The target was a C2H2-type domain-containing protein.

Target sequence: MEGMTHKLRAEYGPQGPAGGVRSWHVVRDEDPATALCGRTMPDDAETRPEQEWGTGLRCCQQCGSLYMHETPHMQGSHPYS

Starting nanobody, numbered sequentially along the chain: QVQLQESGGGLVQAGDSLRLSCAASGRTSSIHVMGWFRQAPGKEREFVAGIFWGDGSAHYADFVKGRFTISRDNVKNTVYLQMNSLKPEDTAVYYCAALLLYDDGDLYRREKYWGQGTQVTVSS

In silico complex, binder last:
């Protein structure tokens, strides 16, 4: 299967990575520097696969909404694209 | 591989509530997220609400503003959309969608399925 794919990237608090991930954001594979919500992600932000979303990670609400909005345009059995 | 069956649409008055259901059948073990989209005549289809299957976390379009609530029943593989305080602007065909992720060790696949839609009409 082909189509636009996504990853999760970490937002850290003021203590950096040592303080843990404040929130996870969604990026597109082809543009990993910019979250769907518009946040610029540092080059060294931790990255996780989209399958880990929905397993308890704290994720940005705006990214989640935008991710769900744009997934109808991916390849597959959708009759309206 | 997956079939989605919506129900619960109808004609109601402004201010009323409706509850939409979408039951998934077939190879449902790979469902990652299910959600609802809508399309009014002459407009593009737009996201309404979605729910991740693993942890049940929900996401909503801004226009929902707390009026709609998405939920799920893992045993029945069913997602629900509770729509309260309906407005004429909510008139649309509502579509259920499911995103499936398959990872069999050698091949990662993403598949999206749509229901046939259910009409919601809100008269003033």
């Amino acid at each position: 299967m082909e189509g636009m794919t996504h990853k999760l990237r970490a937002e850290y608090g003021p203590q950096g990575p040592a303080g843990g991930v404040r929130s996870w954001h969604v990026v597109r594979d082809e543009d990993p520097a910019t979250a769907l919500c518009g946040r610029t992600m540092p080059d060294d932000a931790e990255t996780r696969p989209e399958q880990e979303w929905g397993t308890g990670l704290r994720c940005c609400q705006q990214c989640g909404s935008l991710y769900m909005h744009e997934t109808p345009h991916m390849q597959g059995s959708h009759p309206y694209s | 591989q997956v079939q989605l069956q919506e129900s619960g649409g109808g004609l109601v008055q402004a201010g009323d509530s409706l509850r939409l259901s979408c039951a998934a059948s077939g190879r449902t073990s790979s469902i990652h997220v299910m959600g609802w989209f809508r399309q009014a005549p002459g407009k593009e289809r737009e996201f309404v609400a979605g729910i991740f299957w693993g942890d049940g976390s929900a996401h909503y379009a801004d226009f929902v503003k707390g009026r709609f609530t998405i939920s799920r029943d893992n045993v029945k593989n069913t997602v629900y959309l509770q729509m309260n305080s309906l407005k004429p602007e909510d008139t649309a065909v509502y579509y259920c969608a499911a995103l499936l992720l398959y990872d069999d060790g050698d091949l990662y696949r993403r598949e999206k399925y749509w229901g046939q839609g259910t009409q919601v009409t809100v008269s003033s």

All structures were generated by a model, and their effects on binding were computed rather than measured.

The first variant carried L99->I in the binder's CDR3. The starting design had no reliable pose, so the leucine's contacts were unknown. Predicted affinity was essentially unchanged, and the starting design remained the current lead. I99 only grazed target Y67 and T71, perhaps too lightly to matter.

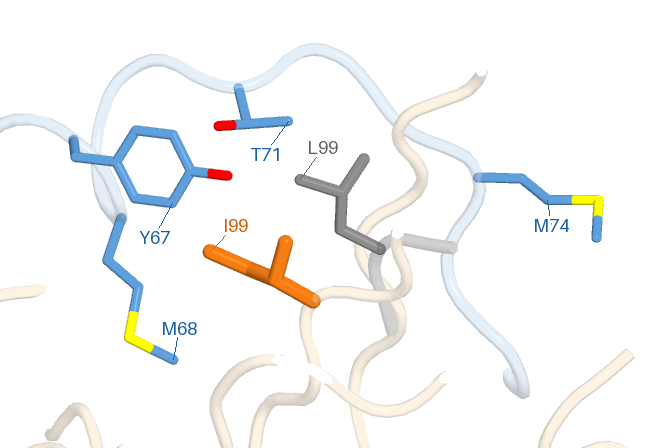
L99->I is shown with the old side chain in gray, the new one in orange, and target Y67, M68, T71 and M74 in blue. Only one of the repeated predictions is pictured each time, with dashes for its possible hydrogen bonds; the text follows the consensus of the predictions, so the two can differ.

The CDR3 mutations L101->K and K112->R came together, again at positions without known contacts. They were predicted to diminish binding and were dropped. This variant could not be placed reliably either, leaving the loss unexplained.

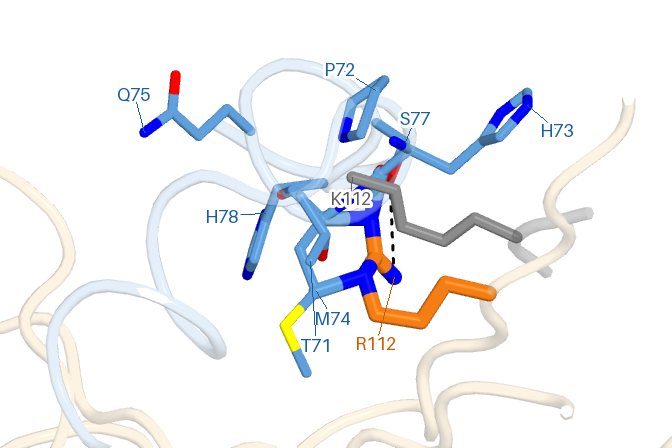
K112->R is shown near target T71 through Q75, S77 and H78.

Y108->L exchanged a CDR3 aromatic ring, its partners undefined, for an aliphatic side chain. The change was computed to be about neutral and was not kept. No dependable pose emerged, so the result said little about this position's role in a formed interface.

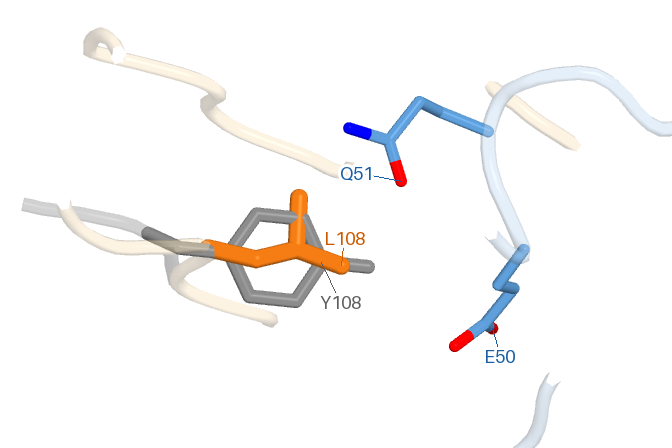
Y108->L is shown with target E50 and Q51.

In CDR2, H59->Y replaced a histidine whose contacts were likewise unknown. Predicted affinity rose, and the variant became the current lead. A defined pose appeared, with Y59 hydrogen bonding to target W53 and lying against W53, C59, Q61, G64 and M68. The larger ring probably covered this patch while bringing its hydroxyl within reach of the tryptophan.

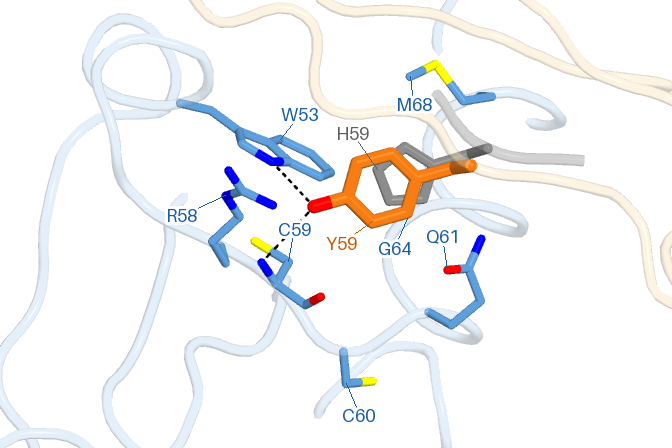
H59->Y is shown among target W53, C59, Q61, G64 and M68.

The next variant combined F52->M in CDR2 with L99->V. In the current lead, F52 touched target W53, G54 and M68, while L99 met T71. The pair was predicted to boost binding and was carried forward. M52 retained W53 and G54, V99 retained T71, and the binder's framework F37 gained contact with target H73. Flexible methionine and smaller valine may have let the surfaces settle together, though their contributions could not be separated.

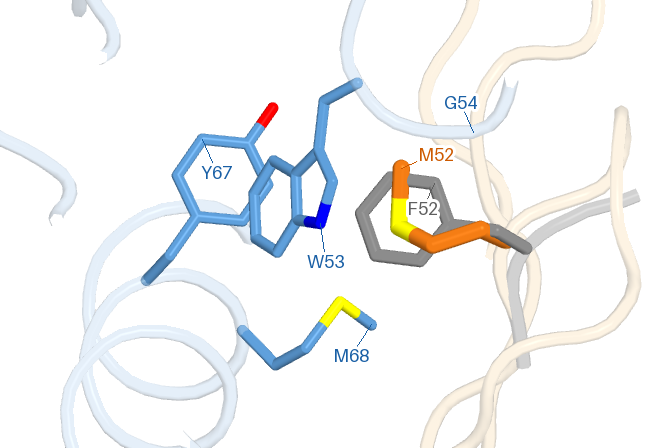
F52->M is shown beside target W53, G54, Y67 and M68.

A58->T enlarged a CDR2 residue that just brushed target Q61. Predicted binding held level, and alanine stayed. Binder T58 and Y60 both formed backbone hydrogen bonds with Q61. Such bonds replace bonds to water, which may explain why they brought no clear gain.

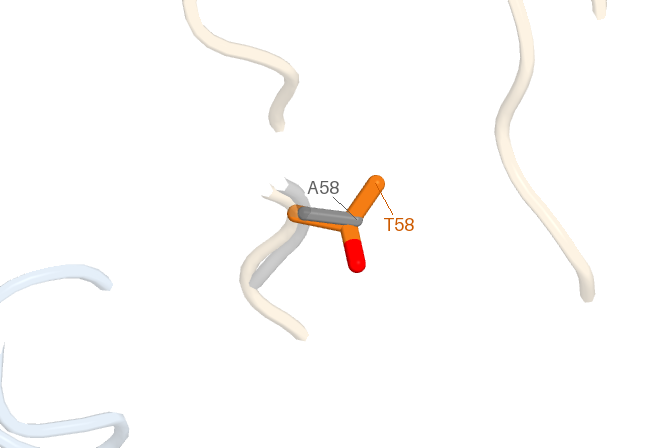
A58->T is shown with no target residue near enough to be drawn.

G50->V and G54->E gave side chains to CDR2 glycines. Binder G50 had lightly touched target M68, and binder G54 the target's own G54. Predicted affinity fell sharply, and the variant was discarded. It had no reliable pose. Glycine permits close approach and unusual backbone angles, and either mutation might have removed that freedom.

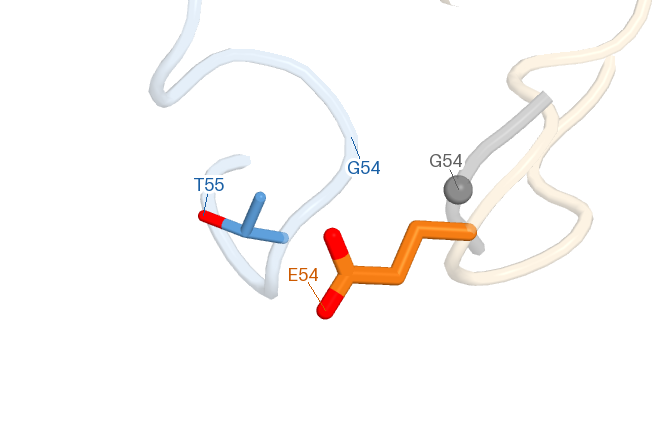
The binder's G54->E is shown next to target G54 and T55.

Y59->G was paired with Y113->F in CDR3. Y59 had hydrogen bonded to target W53 and also contacted C59, Q61 and G64, whereas Y113 had no consistent partner. The combination was computed to be strongly unfavorable and was rejected. The pose became uncertain, most plausibly because the ring at position 59 was gone.

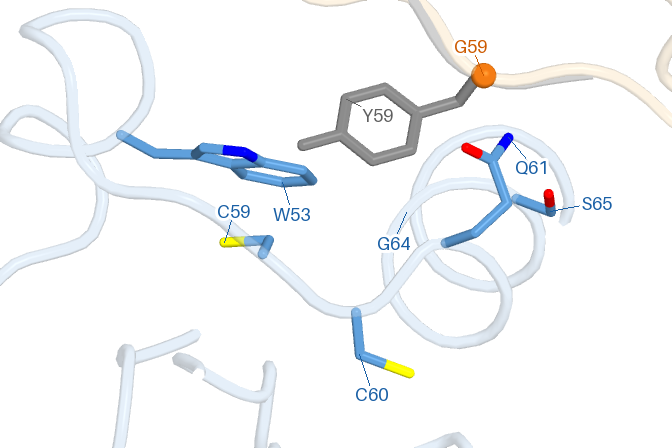
Y59->G is overlaid on the earlier pose, with target W53, C59, Q61 and G64.

Another variant introduced L101->E and D106->E in CDR3. L101 had rested against target E50 and Q51, while D106 made no lasting contact. These mutations were predicted to diminish binding greatly, and neither was kept. No defined pose remained. A carboxylate placed beside target E50 would be repelled, making L101->E the likelier cause.

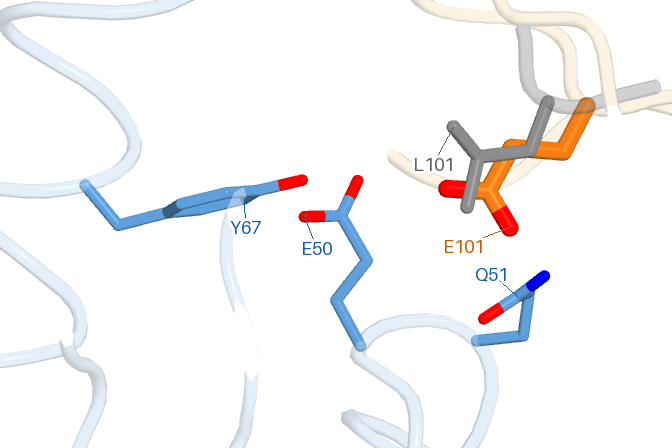
L101->E is shown near target E50, Q51 and Y67.

D55->L in CDR2 came with R109->S in CDR3. D55 had lain against target G54 and G56, hydrogen bonding to the backbone of each, while R109 skimmed H78. Predicted affinity fell steeply, so the current lead stood. The variant could not be placed with confidence. Leucine's side chain cannot hydrogen bond and probably suited that exposed backbone poorly, although losing the arginine may also have mattered.

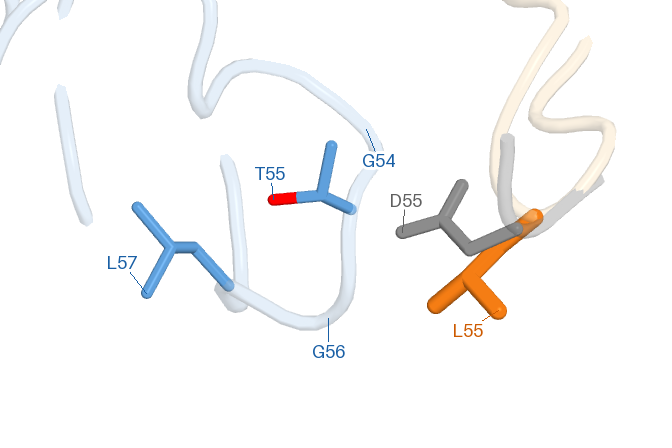
D55->L is shown along target G54, T55, G56 and L57.

G50->L was combined with R110->Q in CDR3. G50 had grazed target M68, and R110 had formed a salt bridge with E50 and hydrogen bonds to H6 and the M4 backbone. Computed to be highly unfavorable, the pair was set aside. No trustworthy pose survived. Neutral glutamine could not preserve the salt bridge, and leucine, like valine before it, may have crowded target M68.

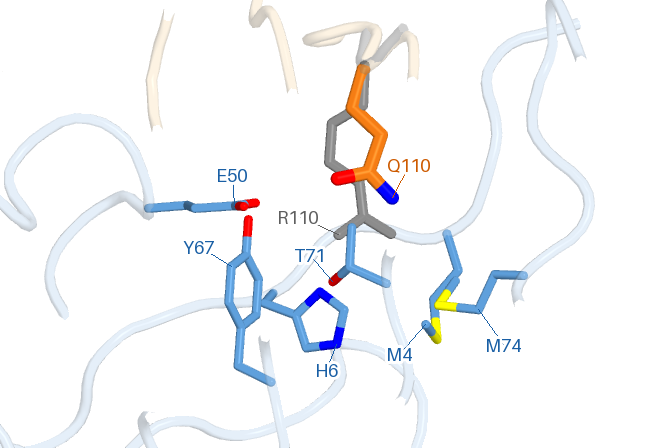
R110->Q is overlaid on the earlier pose, with target M4, H6, E50 and M74.

D55->N and Y59->I altered the binder residues bonded to the target's G54 to G56 loop and to W53, respectively. A large fall in predicted affinity followed, and both were dropped. The pose was again unresolved. Isoleucine is hydrophobic but lacks tyrosine's flat ring and hydroxyl, while asparagine keeps aspartate's shape without its charge. Either difference could have been responsible.

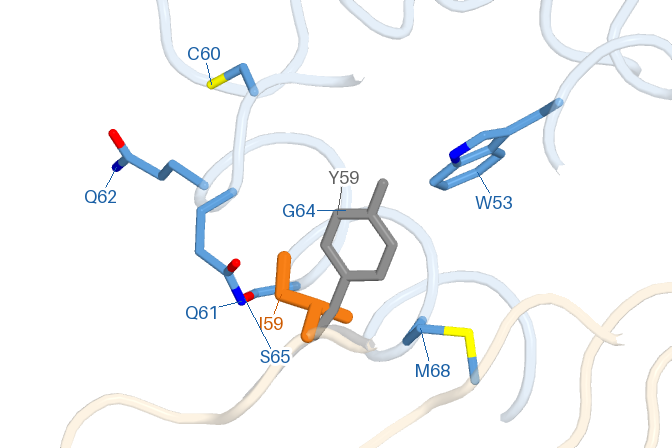
Y59->I is overlaid on the earlier pose, with target W53, Q61, G64 and M68.

Y59->H, made alone, restored the starting residue where tyrosine met target W53, C59, Q61 and G64. The reversion was predicted to diminish binding, and tyrosine was retained. Histidine touched the same residues but lost the hydrogen bond to W53. The pose shifted, separating binder F37 from target H73 and adding hydrogen bonds from binder A58 to Q61 and binder K112 to the M68 backbone. These apparently did not compensate, supporting a role for the tyrosine hydroxyl.

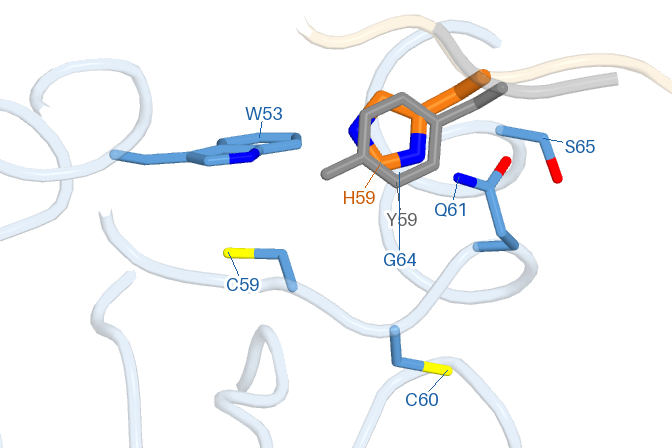
Y59->H is shown among target W53, C59, Q61 and G64.

K112->V shortened a CDR3 side chain that lay along target T71, P72 and M74. The mutation was computed to be favorable and joined the current lead. In a shifted pose, V112 sat against P72 and made a backbone hydrogen bond to Q75. Binder H32 and A58 gained hydrogen bonds to target Y67 and Q61, respectively, and M52 reached target M68, although F37 left H73. A compact nonpolar residue probably suited the proline better than lysine did, but the benefit may have come partly from the repositioning.

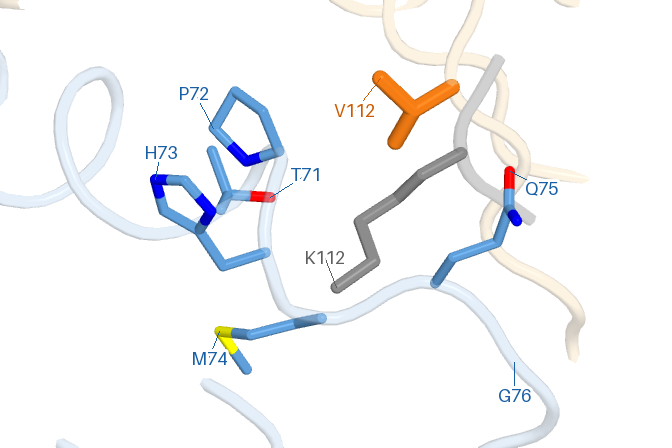
K112->V is shown along target T71 through G76.

L107->Y put a ring where a CDR3 leucine touched target H78 and P79. Predicted affinity hardly moved, and leucine stayed. Tyrosine met the same residues, suggesting that its extra bulk found nothing more to engage.

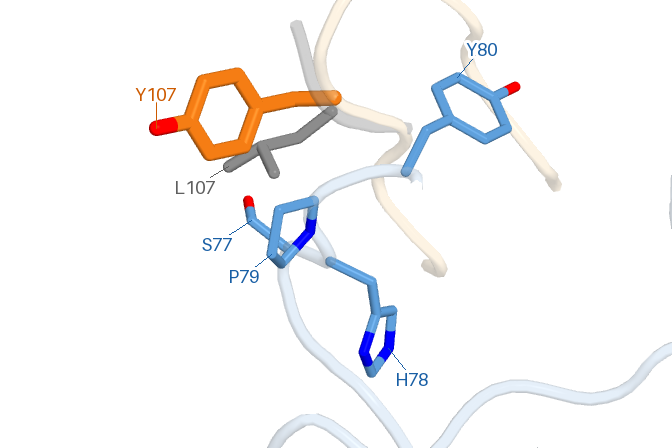
L107->Y is shown beside target S77, H78, P79 and Y80.

M52->F was then tried with Y108->F. M52 had contacted target W53, G54 and M68. Y108 had hydrogen bonded to target E50 and the H78 backbone while nestling against Q51, H78, P79 and Y80. Predicted affinity fell, and the variant was not adopted. F52 added target Y67, but F108 touched only T5 and Q51, and binder Y59 lost its hydrogen bonds to W53 and the C59 backbone. The Y108 hydroxyl may have held its ring in place, though the bulkier F52 could also have disturbed the fit.

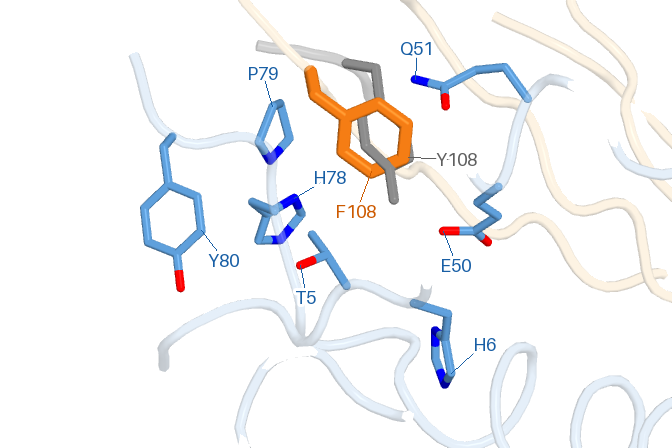
Y108->F is shown with target T5, E50, Q51 and H78 through Y80.

In CDR1, H32->F accompanied V33->F. H32 had touched target W53 and hydrogen bonded to Y67 and the E50 backbone, while V33 met M68. Together they were predicted to boost binding, and both were kept. F32 lay against Q51, W53 and Y67, and F33 spanned Y67, M68 and P72. Burying more of this largely nonpolar surface probably outweighed the lost hydrogen bonds, although neither mutation was tested alone.

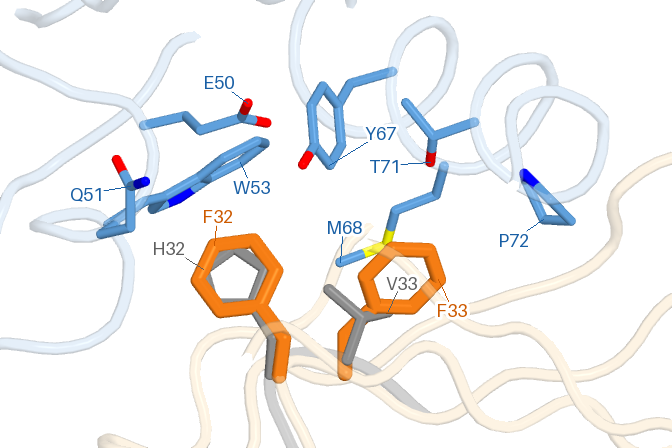
H32->F and V33->F are shown with target Q51, W53, Y67, M68 and P72.

This variant was the best overall, carrying H32->F, V33->F, F52->M, H59->Y, L99->V and K112->V. Its predicted binding was far better than that of the start, and its interface was modelled with confidence.

Final sequence: QVQLQESGGGLVQAGDSLRLSCAASGRTSSIFFMGWFRQAPGKEREFVAGIMWGDGSAYYADFVKGRFTISRDNVKNTVYLQMNSLKPEDTAVYYCAAVLLYDDGDLYRREVYWGQGTQVTVSS

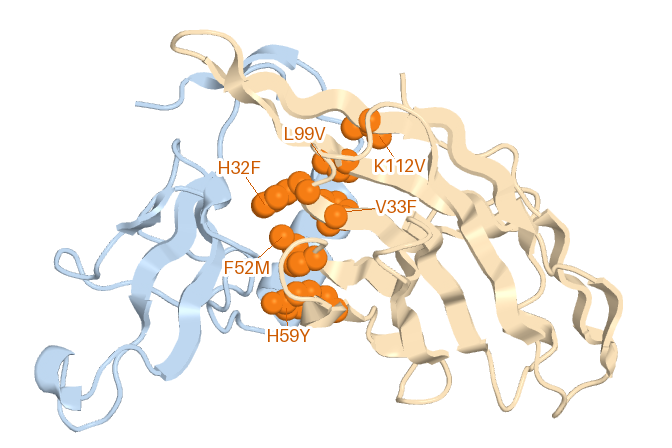
The final complex is shown with the target in pale blue, the binder in pale orange, and side chains that differ from the start as orange spheres.

Overall, the predictions favored aromatic and other nonpolar side chains over target W53, Y67, M68 and P72. Binder F32, F33, M52, V99 and V112 covered this surface, supported by framework F37, F47 and W114. Single mutations gave the clearest evidence, favoring tyrosine at 59, which could hydrogen bond to target W53, and valine over lysine at 112. The favored design also retained polar partners around this patch: D55 for the backbone of target G54 and G56, and Y108 and R110 for both E50 and the stretch from M74 to Y80. Position 107 accepted leucine or tyrosine.

On the less direct evidence of paired mutations, the predictions favored keeping glycine at binder positions 50 and 54, avoiding a charged residue at 101, and preserving the carboxylate at 55, the hydroxyl at 108 and the positive charge at 110.